A phenylalanine on a helix, flanked by charged residues, is the most distinctive feature of this site on a bacterial CBS domain-containing protein. Neighbouring strands and loops complete the surface.

Target sequence: MLVEKVMRTNVTTIKPYATLKEALQLMKERQLKALVVDKNSPSDAYGIITNTQILRAILAEEGDIELINVYDVYKKPAFSVSAKIDVKFAAKTMIEHNIKRVVVTDNNELKGILSLTDLTHYLMGLVE

Starting minibinder sequence: SAFEELESLLSENGKEFVADLKELEKKGASSEELYEKMFSYKLPPEDANKFNDWYSVYLEEKQ

Predicted complex (target, then binder):
């Protein structure tokens, strides 16, 4: 089964210089727990920012969502995988690097996002 | 060659990985066997991502 058959294609991007407030607003509007952080140049890599990272920045570190930028919070670069690989390879990447999400690309273009939860749901569908 | 392009994209730590890919392809390894070889190396995200982009092109050229 290829990554493109399991991935979520309804991805929302955000610029790294956007504020955490803008990130939370997008997450709320789109009902998303994670956004893809856009790259600044073709040679740069995508990132992923999650609601948990924002929560840590605000509550644990007492940050101001209007003053802190996305680039101050997310971990860069995110791993990306090809949409055309078997899901077993994407799963192995996530497990070996202890990460829960990867960006999906094809020909250097953003195509989606894949999470361990998505893979679990796919596997449950096979046995049920 | 496609493998020389990959070597130029990867960091110095990628040289052994590319050498292994060349050997596998010479022996007739499948595209999936080439991809699986990456897991014998702990490539940093920068190199892993470049390999993934390269692999997408490699697959299209094999069709």

Every verdict on binding here comes from a prediction about the interface, and the structures too are computed, not measured. The binder has 63 residues, so higher numbers always belong to the target. At the start, Tyr35 and Phe39 on binder helix 3 lie against target Phe89, while helix 4 runs along target residues 77 to 85. Each round mutates the baseline, the best design so far.

## Round 1

Problem: What does Leu59→Ile do on helix 4?

Solution: The modelled interaction is essentially unchanged, and the baseline stays. Both isomers only graze target Lys84, so there seems little to gain or lose locally, although binder Glu46 loses contact with target Pro77.

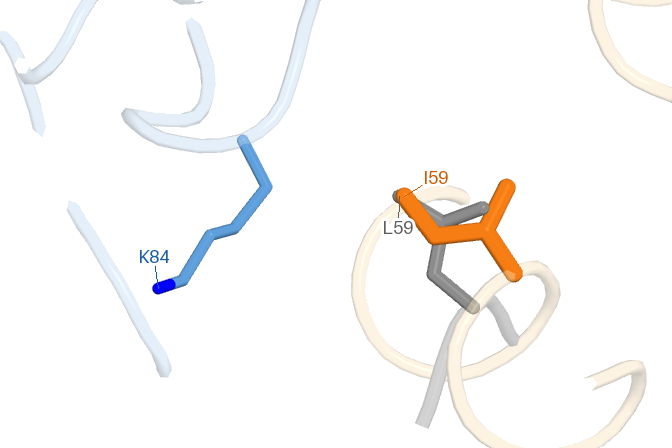
Leu59→Ile beside target Lys84, with the old side chain gray, the new one orange and the target blue. In every panel, a dashed line is a polar contact in that particular model; the discussion ignores those that don't recur across predictions.

## Round 2

Problem: How does Ala48→Glu fare on the same helix?

Solution: It is predicted to bind far more weakly and is dropped. Alanine rests against target Phe79, whereas the variant cannot be placed reliably. A long, charged side chain probably fits poorly beside that nonpolar ring.

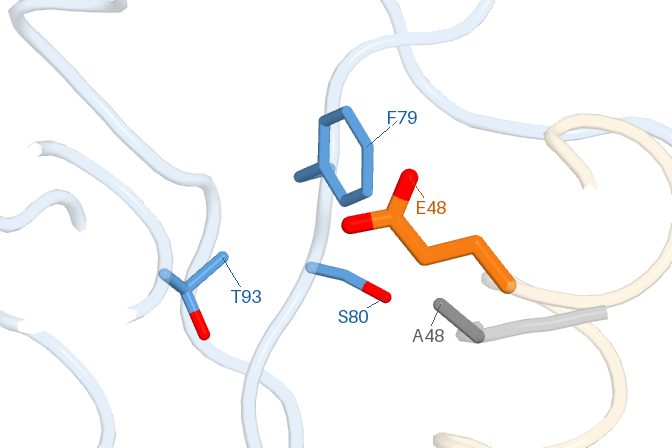
Ala48→Glu, laid onto the earlier pose, with target Phe79, Ser80 and Thr93.

## Round 3

Problem: What follows from Asp53→Phe, midway along helix 4?

Solution: The modelled interaction gets weaker, so the baseline stands. A hydrogen bond to target Thr105, which phenylalanine cannot make, gives way to packing against Asn108. Elsewhere, contacts form with target His97 and Ser82, but those with Pro77 disappear and binder Ala48 leaves Phe79.

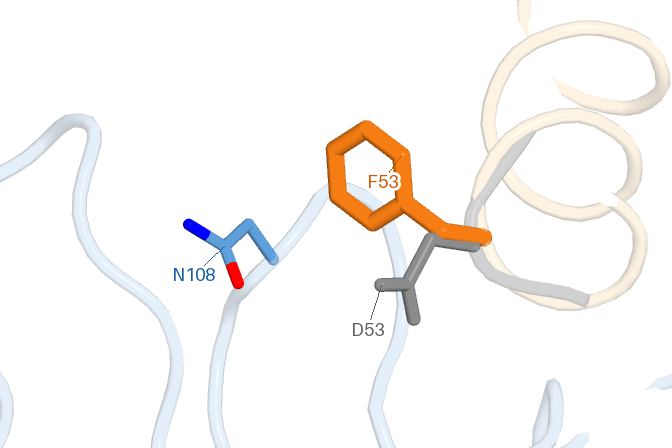
Asp53→Phe near target Asn108, with the old binder laid onto the new pose.

## Round 4

Problem: What follows from Asp53→Gln?

Solution: This variant is predicted to bind more tightly and becomes the baseline. Gln53 gives up the Thr105 hydrogen bond and only brushes target Ala45, Pro77, Ala78 and Ser80. Binder Pro45 trades target Pro77 for His97, which Ala48 also reaches, and Ser56 settles against Ser82. Salt bridges to target Lys88 and Lys92 vanish. These mixed changes offer no clear explanation, though shedding a negative charge near target Asp44 and Asp106 may help.

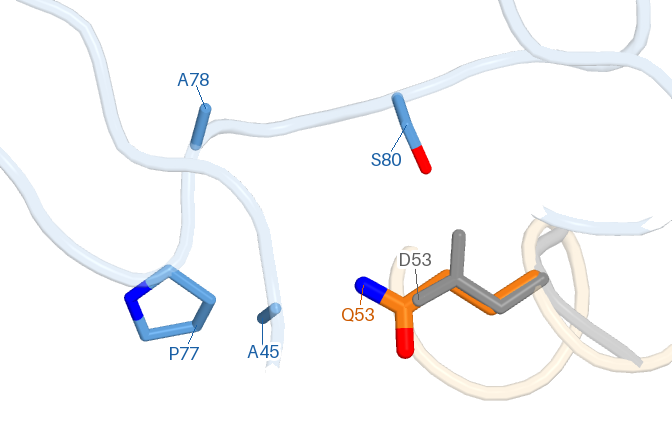
Asp53→Gln near target Ala45, Pro77, Ala78 and Ser80, with the old binder laid onto the new pose.

## Round 5

Problem: What happens with Glu36→Pro/Glu60→Asp, on helices 3 and 4?

Solution: Predicted binding holds about level, and neither mutation is kept. Proline, though often disruptive in helices, touches target Phe89 as glutamate does. Asp60 stays against target Asn107 and adds a hydrogen bond to it. Binder Glu32 loses both its Phe89 contact and its closeness to the like-charged Asp86, so gains and losses may cancel.

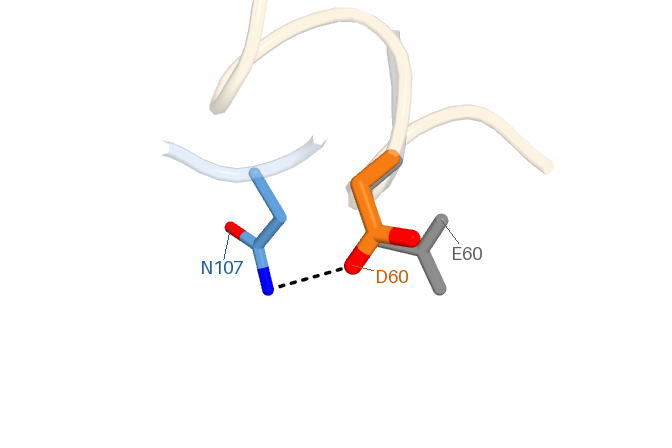
Glu60→Asp beside target Asn107.

## Round 6

Problem: How does the binder respond to Glu36→Asn/Ala48→Ser/Ser56→Asp?

Solution: The modelled interaction gets much weaker, and the set is discarded. In the baseline, Glu36 touches target Phe89, Ala48 sits against Phe79 and His97, and Ser56 hydrogen-bonds to the backbone of Asn107 and Asn108. Polarity beside the rings or charge beside that loop could be costly, but the variant yields no dependable structure to check.

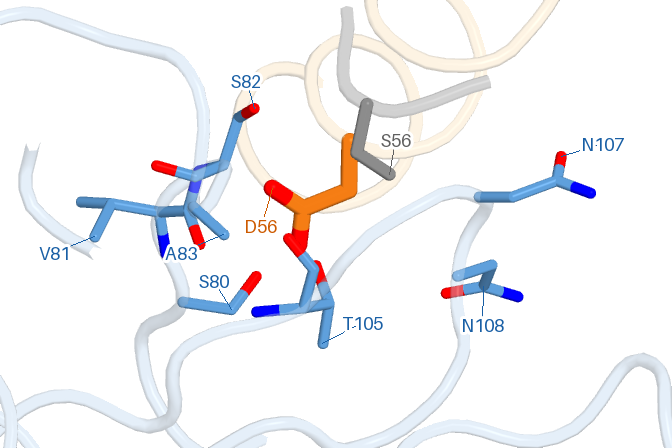
Ser56→Asp, laid onto the earlier pose, with target Ser82, Thr105, Asn107 and Asn108.

## Round 7

Problem: What is the effect of Phe39→Tyr/Asn49→Met, one on each contacting helix?

Solution: Far weaker binding is predicted, with no trustworthy placement, so the baseline remains. Phe39 nestles among target Phe89, Lys92, Thr93 and Glu96, where an added hydroxyl may not fit. Methionine cannot reproduce the hydrogen bonds from Asn49 to target Ala78 and Ser80. Either mutation could be responsible.

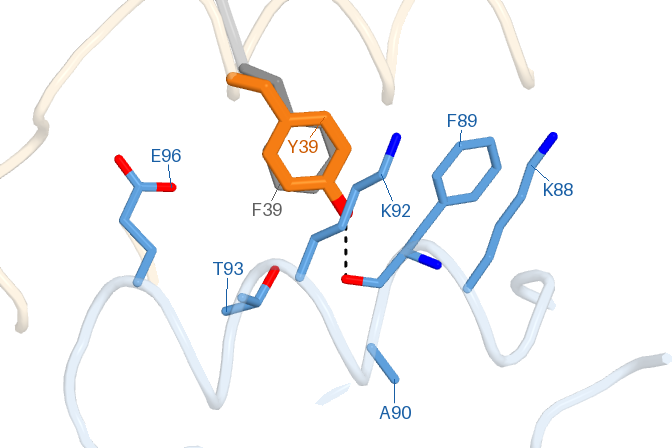
Phe39→Tyr among target Phe89, Lys92, Thr93 and Glu96.

## Round 8

Problem: Where does Phe39→Pro/Ser56→Val/Leu59→Gly lead?

Solution: It leads to a much weaker modelled interaction and is set aside. The complex is uncertain, but the mutations remove the ring against target Phe89, the hydroxyl near Asn108 and the side chain now resting on Lys84. Proline and glycine may also destabilize their helices.

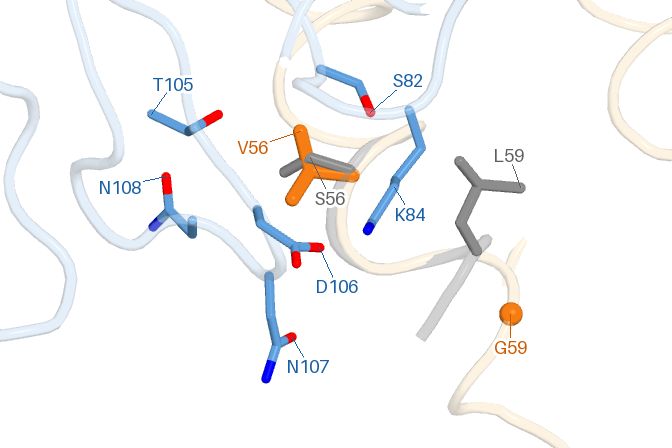
Ser56→Val/Leu59→Gly, laid onto the earlier pose, with target Ser82, Lys84, Asn107 and Asn108.

## Round 9

Problem: What does Ser31→Ala do on helix 3?

Solution: Predicted binding scarcely moves, and serine stays. Neither side chain makes lasting contact with the target, which probably explains why the hydroxyl is dispensable.

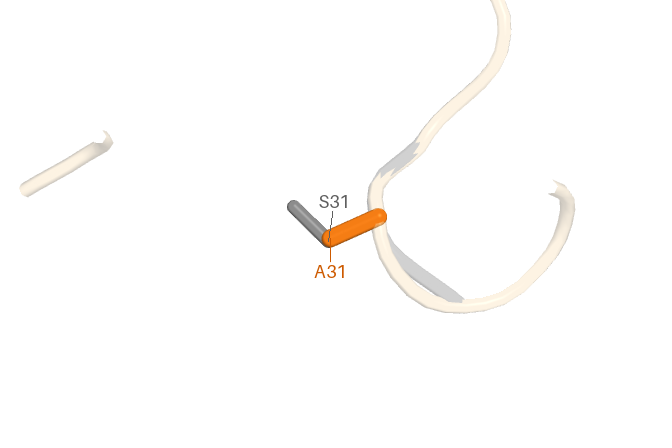
Ser31→Ala, with no target residue near enough to draw.

## Round 10

Problem: How does Leu59→Phe/Glu60→Asp fare near the end of helix 4?

Solution: The pair is predicted to bind far more weakly and is dropped. Leu59 and Glu60 lie against target Lys84 and Asn107, while their replacements cannot be located with confidence. Since Asp60 is tolerated in round 5, suspicion falls on the bulky Phe59, though it is not tested alone.

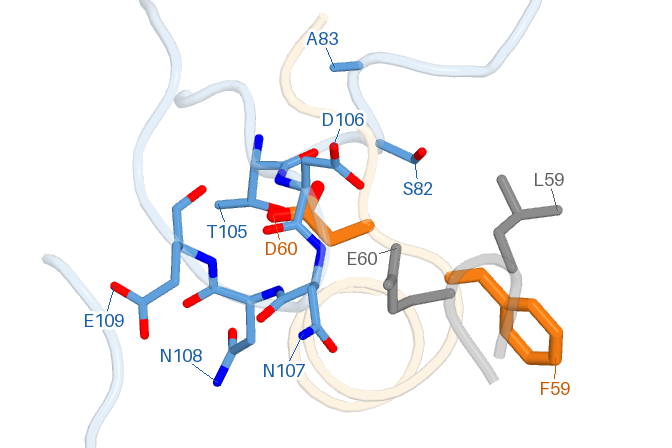
Leu59→Phe/Glu60→Asp, laid onto the earlier pose, with target Ser82, Asp106 and Asn107.

## Round 11

Problem: What comes of Phe39→His?

Solution: The modelled interaction gets far weaker, so phenylalanine stays. Histidine still meets target Phe89 and Lys92, but exchanges packing against Thr93 and Glu96 for a hydrogen bond to Thr93. Binder Ala48 also loses Phe79, and Ser56 its backbone bond with Asn107. This patch apparently needs the larger, nonpolar ring more than a polar partner.

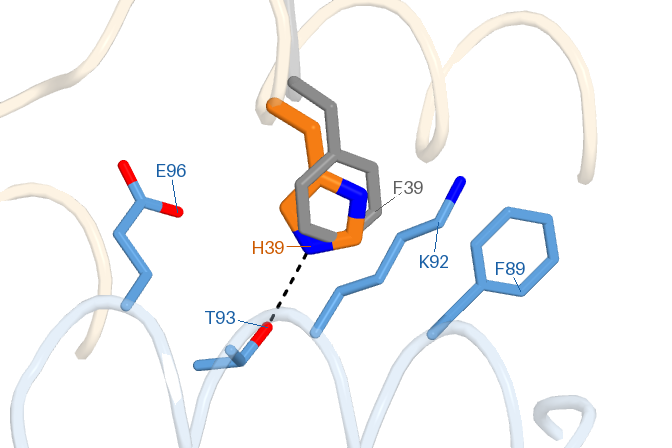
Phe39→His among target Phe89, Lys92, Thr93 and Glu96.

## Round 12

Problem: What happens with Met38→Leu/Tyr55→Ser/Glu60→Asn, across helices 3 and 4?

Solution: Predicted binding weakens sharply, and nothing is carried forward. In the baseline, Met38 skims target Thr93, Tyr55 covers Ile85 and Glu60 meets Asn107. Serine is probably too small to cover the hydrophobic Ile85, but with three mutations and no reliable complex, the cause stays open.

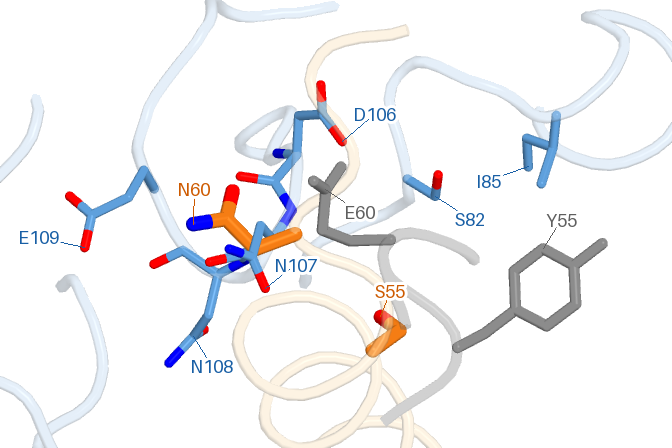
Tyr55→Ser/Glu60→Asn, laid onto the earlier pose, with target Ile85, Asp106 and Asn107.

## Round 13

Problem: What is the effect of Ser56→Asn/Val57→Ala/Leu59→Phe, all on helix 4?

Solution: The variant is expected to bind much more weakly and is discarded. Its position is unresolved, whereas the baseline sets Ser56 against target Ser82, Val57 against Asn107 and Leu59 against Lys84. Asparagine may crowd this close approach, alanine offers less packing surface, and Phe59 again accompanies a large loss.

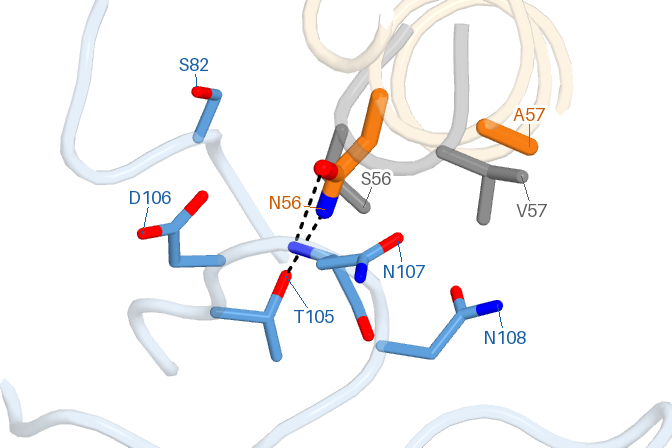
Ser56→Asn/Val57→Ala near target Ser82, Thr105, Asn107 and Asn108.

## Round 14

Problem: Where does Tyr35→Phe/Gln53→Asp lead?

Solution: The modelled interaction becomes far weaker, with no convincing arrangement, and the baseline holds. Tyr35, which lies against target Ile85 and Phe89, loses its hydroxyl, while Asp53 undoes round 4. The restored charge plausibly contributes, but the starting design does dock with Asp53, so the hydroxyl may matter too.

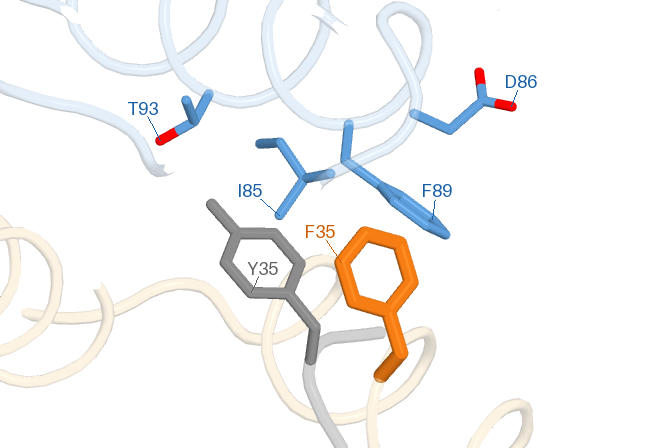
Tyr35→Phe, laid onto the earlier pose, with target Ile85, Asp86, Phe89 and Thr93.

## Round 15

Problem: What does Asn52→Asp do on helix 4?

Solution: Much weaker binding is predicted, so asparagine stays. Aspartate keeps the contact with target Val81 but loses the hydrogen bond to the Ser80 backbone, and binder Phe39 slips off Thr93. The shapes are similar, so the likely cost is replacing a hydrogen-bond donor with a charge inside the interface.

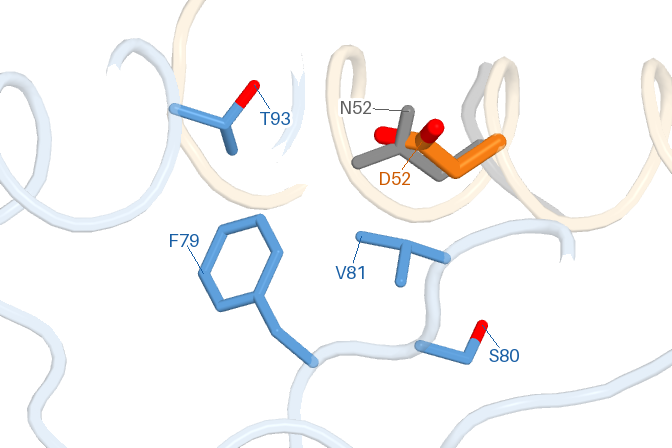
Asn52→Asp near target Phe79, Ser80, Val81 and Thr93.

## Round 16

Problem: How does Lys50→Arg/Tyr55→Phe/Glu60→Tyr fare along helix 4?

Solution: The modelled interaction gets stronger, and all three mutations enter the baseline. Position 50 still has no stable target contact, and Phe55 keeps a ring against Ile85. Tyr60 preserves packing against Asn107 without putting a negative charge beside target Asp106. Binder Tyr35 and Ser56 gain hydrogen bonds to Thr93 and Thr105 respectively, while Asn52 loses its bond to Ser80. Relief of repulsion is a plausible cause, though no mutation is isolated.

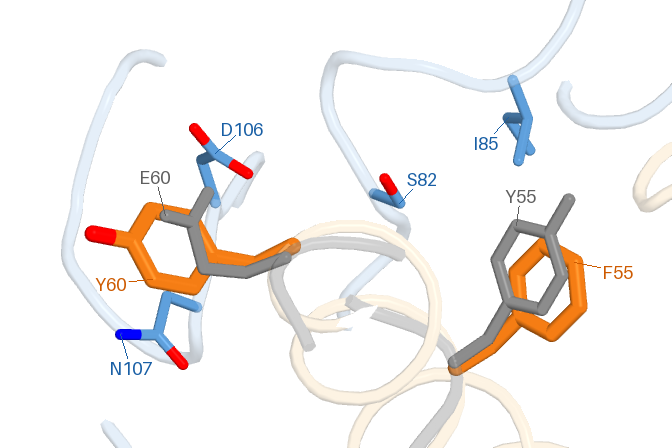
Tyr55→Phe/Glu60→Tyr near target Ser82, Ile85, Asp106 and Asn107.

## Round 17

Problem: What comes of Tyr35→Gly/Tyr41→Gln/Asn49→Asp?

Solution: Predicted binding falls steeply, and the set is dropped. No credible complex emerges. Glycine removes the ring against target Ile85 and Phe89, along with the hydrogen bond to Thr93. Aspartate puts a charge where Asn49 bonds to the backbone of Ala78 and Ser80. Tyr41, in a binder loop, only grazes Glu96 and may matter less.

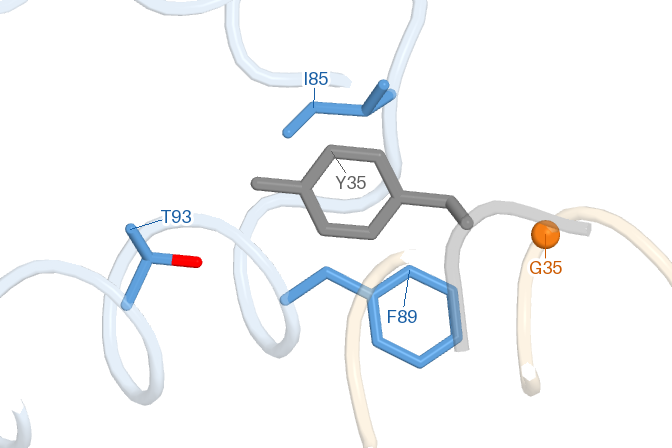
Tyr35→Gly, laid onto the earlier pose, with target Ile85, Phe89 and Thr93.

## Round 18

Problem: What happens with Asn49→Val/Leu59→Ile?

Solution: The pair is predicted to bind more tightly and becomes the baseline. Valine gives up the hydrogen bonds to the target backbone but lies against Pro77 as well as Phe79, while Ile59 keeps the Lys84 contact. Binder Asn52 shifts from Val81 to Phe79, and Gln53 meets target Ala45 and hydrogen-bonds to the backbone of target Ser43. Ile59 makes little difference on the starting design in round 1, so valine's compact, nonpolar fit is the likelier cause, though unproven.

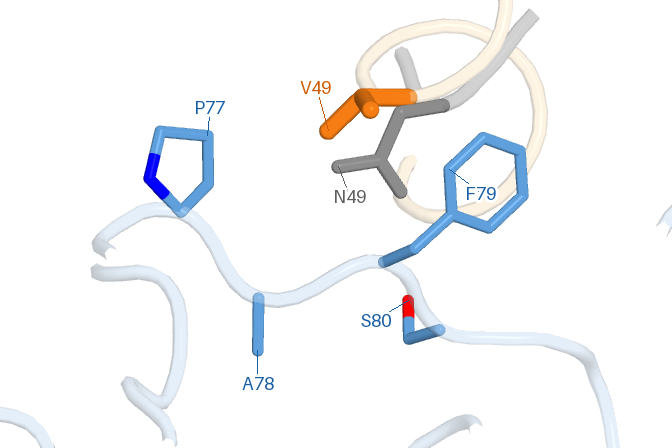
Asn49→Val near target Pro77, Ala78, Phe79 and Ser80.

## What the target wants

The best design overall comes from round 18 and carries Asn49→Val/Lys50→Arg/Asp53→Gln/Tyr55→Phe/Leu59→Ile/Glu60→Tyr. It is predicted to bind far more tightly than the start, with a confidently modelled interface.

Final sequence: SAFEELESLLSENGKEFVADLKELEKKGASSEELYEKMFSYKLPPEDAVRFNQWFSVYIYEKQ

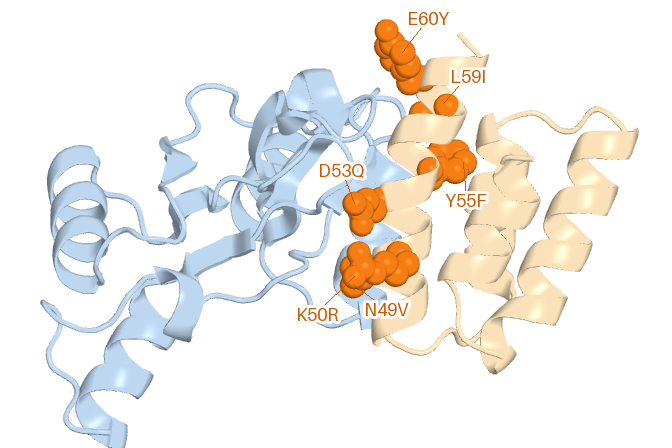
The whole final complex, with the target pale blue, the binder pale orange and side chains that differ from the start as orange spheres.

The predictions favor an aromatic core, with binder Tyr35, Phe39 and Phe55 covering the patch around target Ile85, Phe89 and Thr93. Beside target Phe79, they favor small nonpolar side chains at binder positions 48 and 49 and a neutral amide at 52. Toward the target loop from Asp106 to Asn108, the preferred residues are uncharged: glutamine at 53, a small, hydrogen-bonding serine at 56, valine at 57 and tyrosine at 60. Leucine or isoleucine suits position 59, against target Lys84.

Single mutations argue against histidine at 39, phenylalanine at 53 and acidic residues at 48, 52 or 53. Combined mutations warn, less conclusively, against enlarging Ser56, placing phenylalanine at 59 or removing the rings at 35 and 55. Close packing and neutral hydrogen bonds appear to count for more in these predictions than the starting salt bridges, which the best design does without.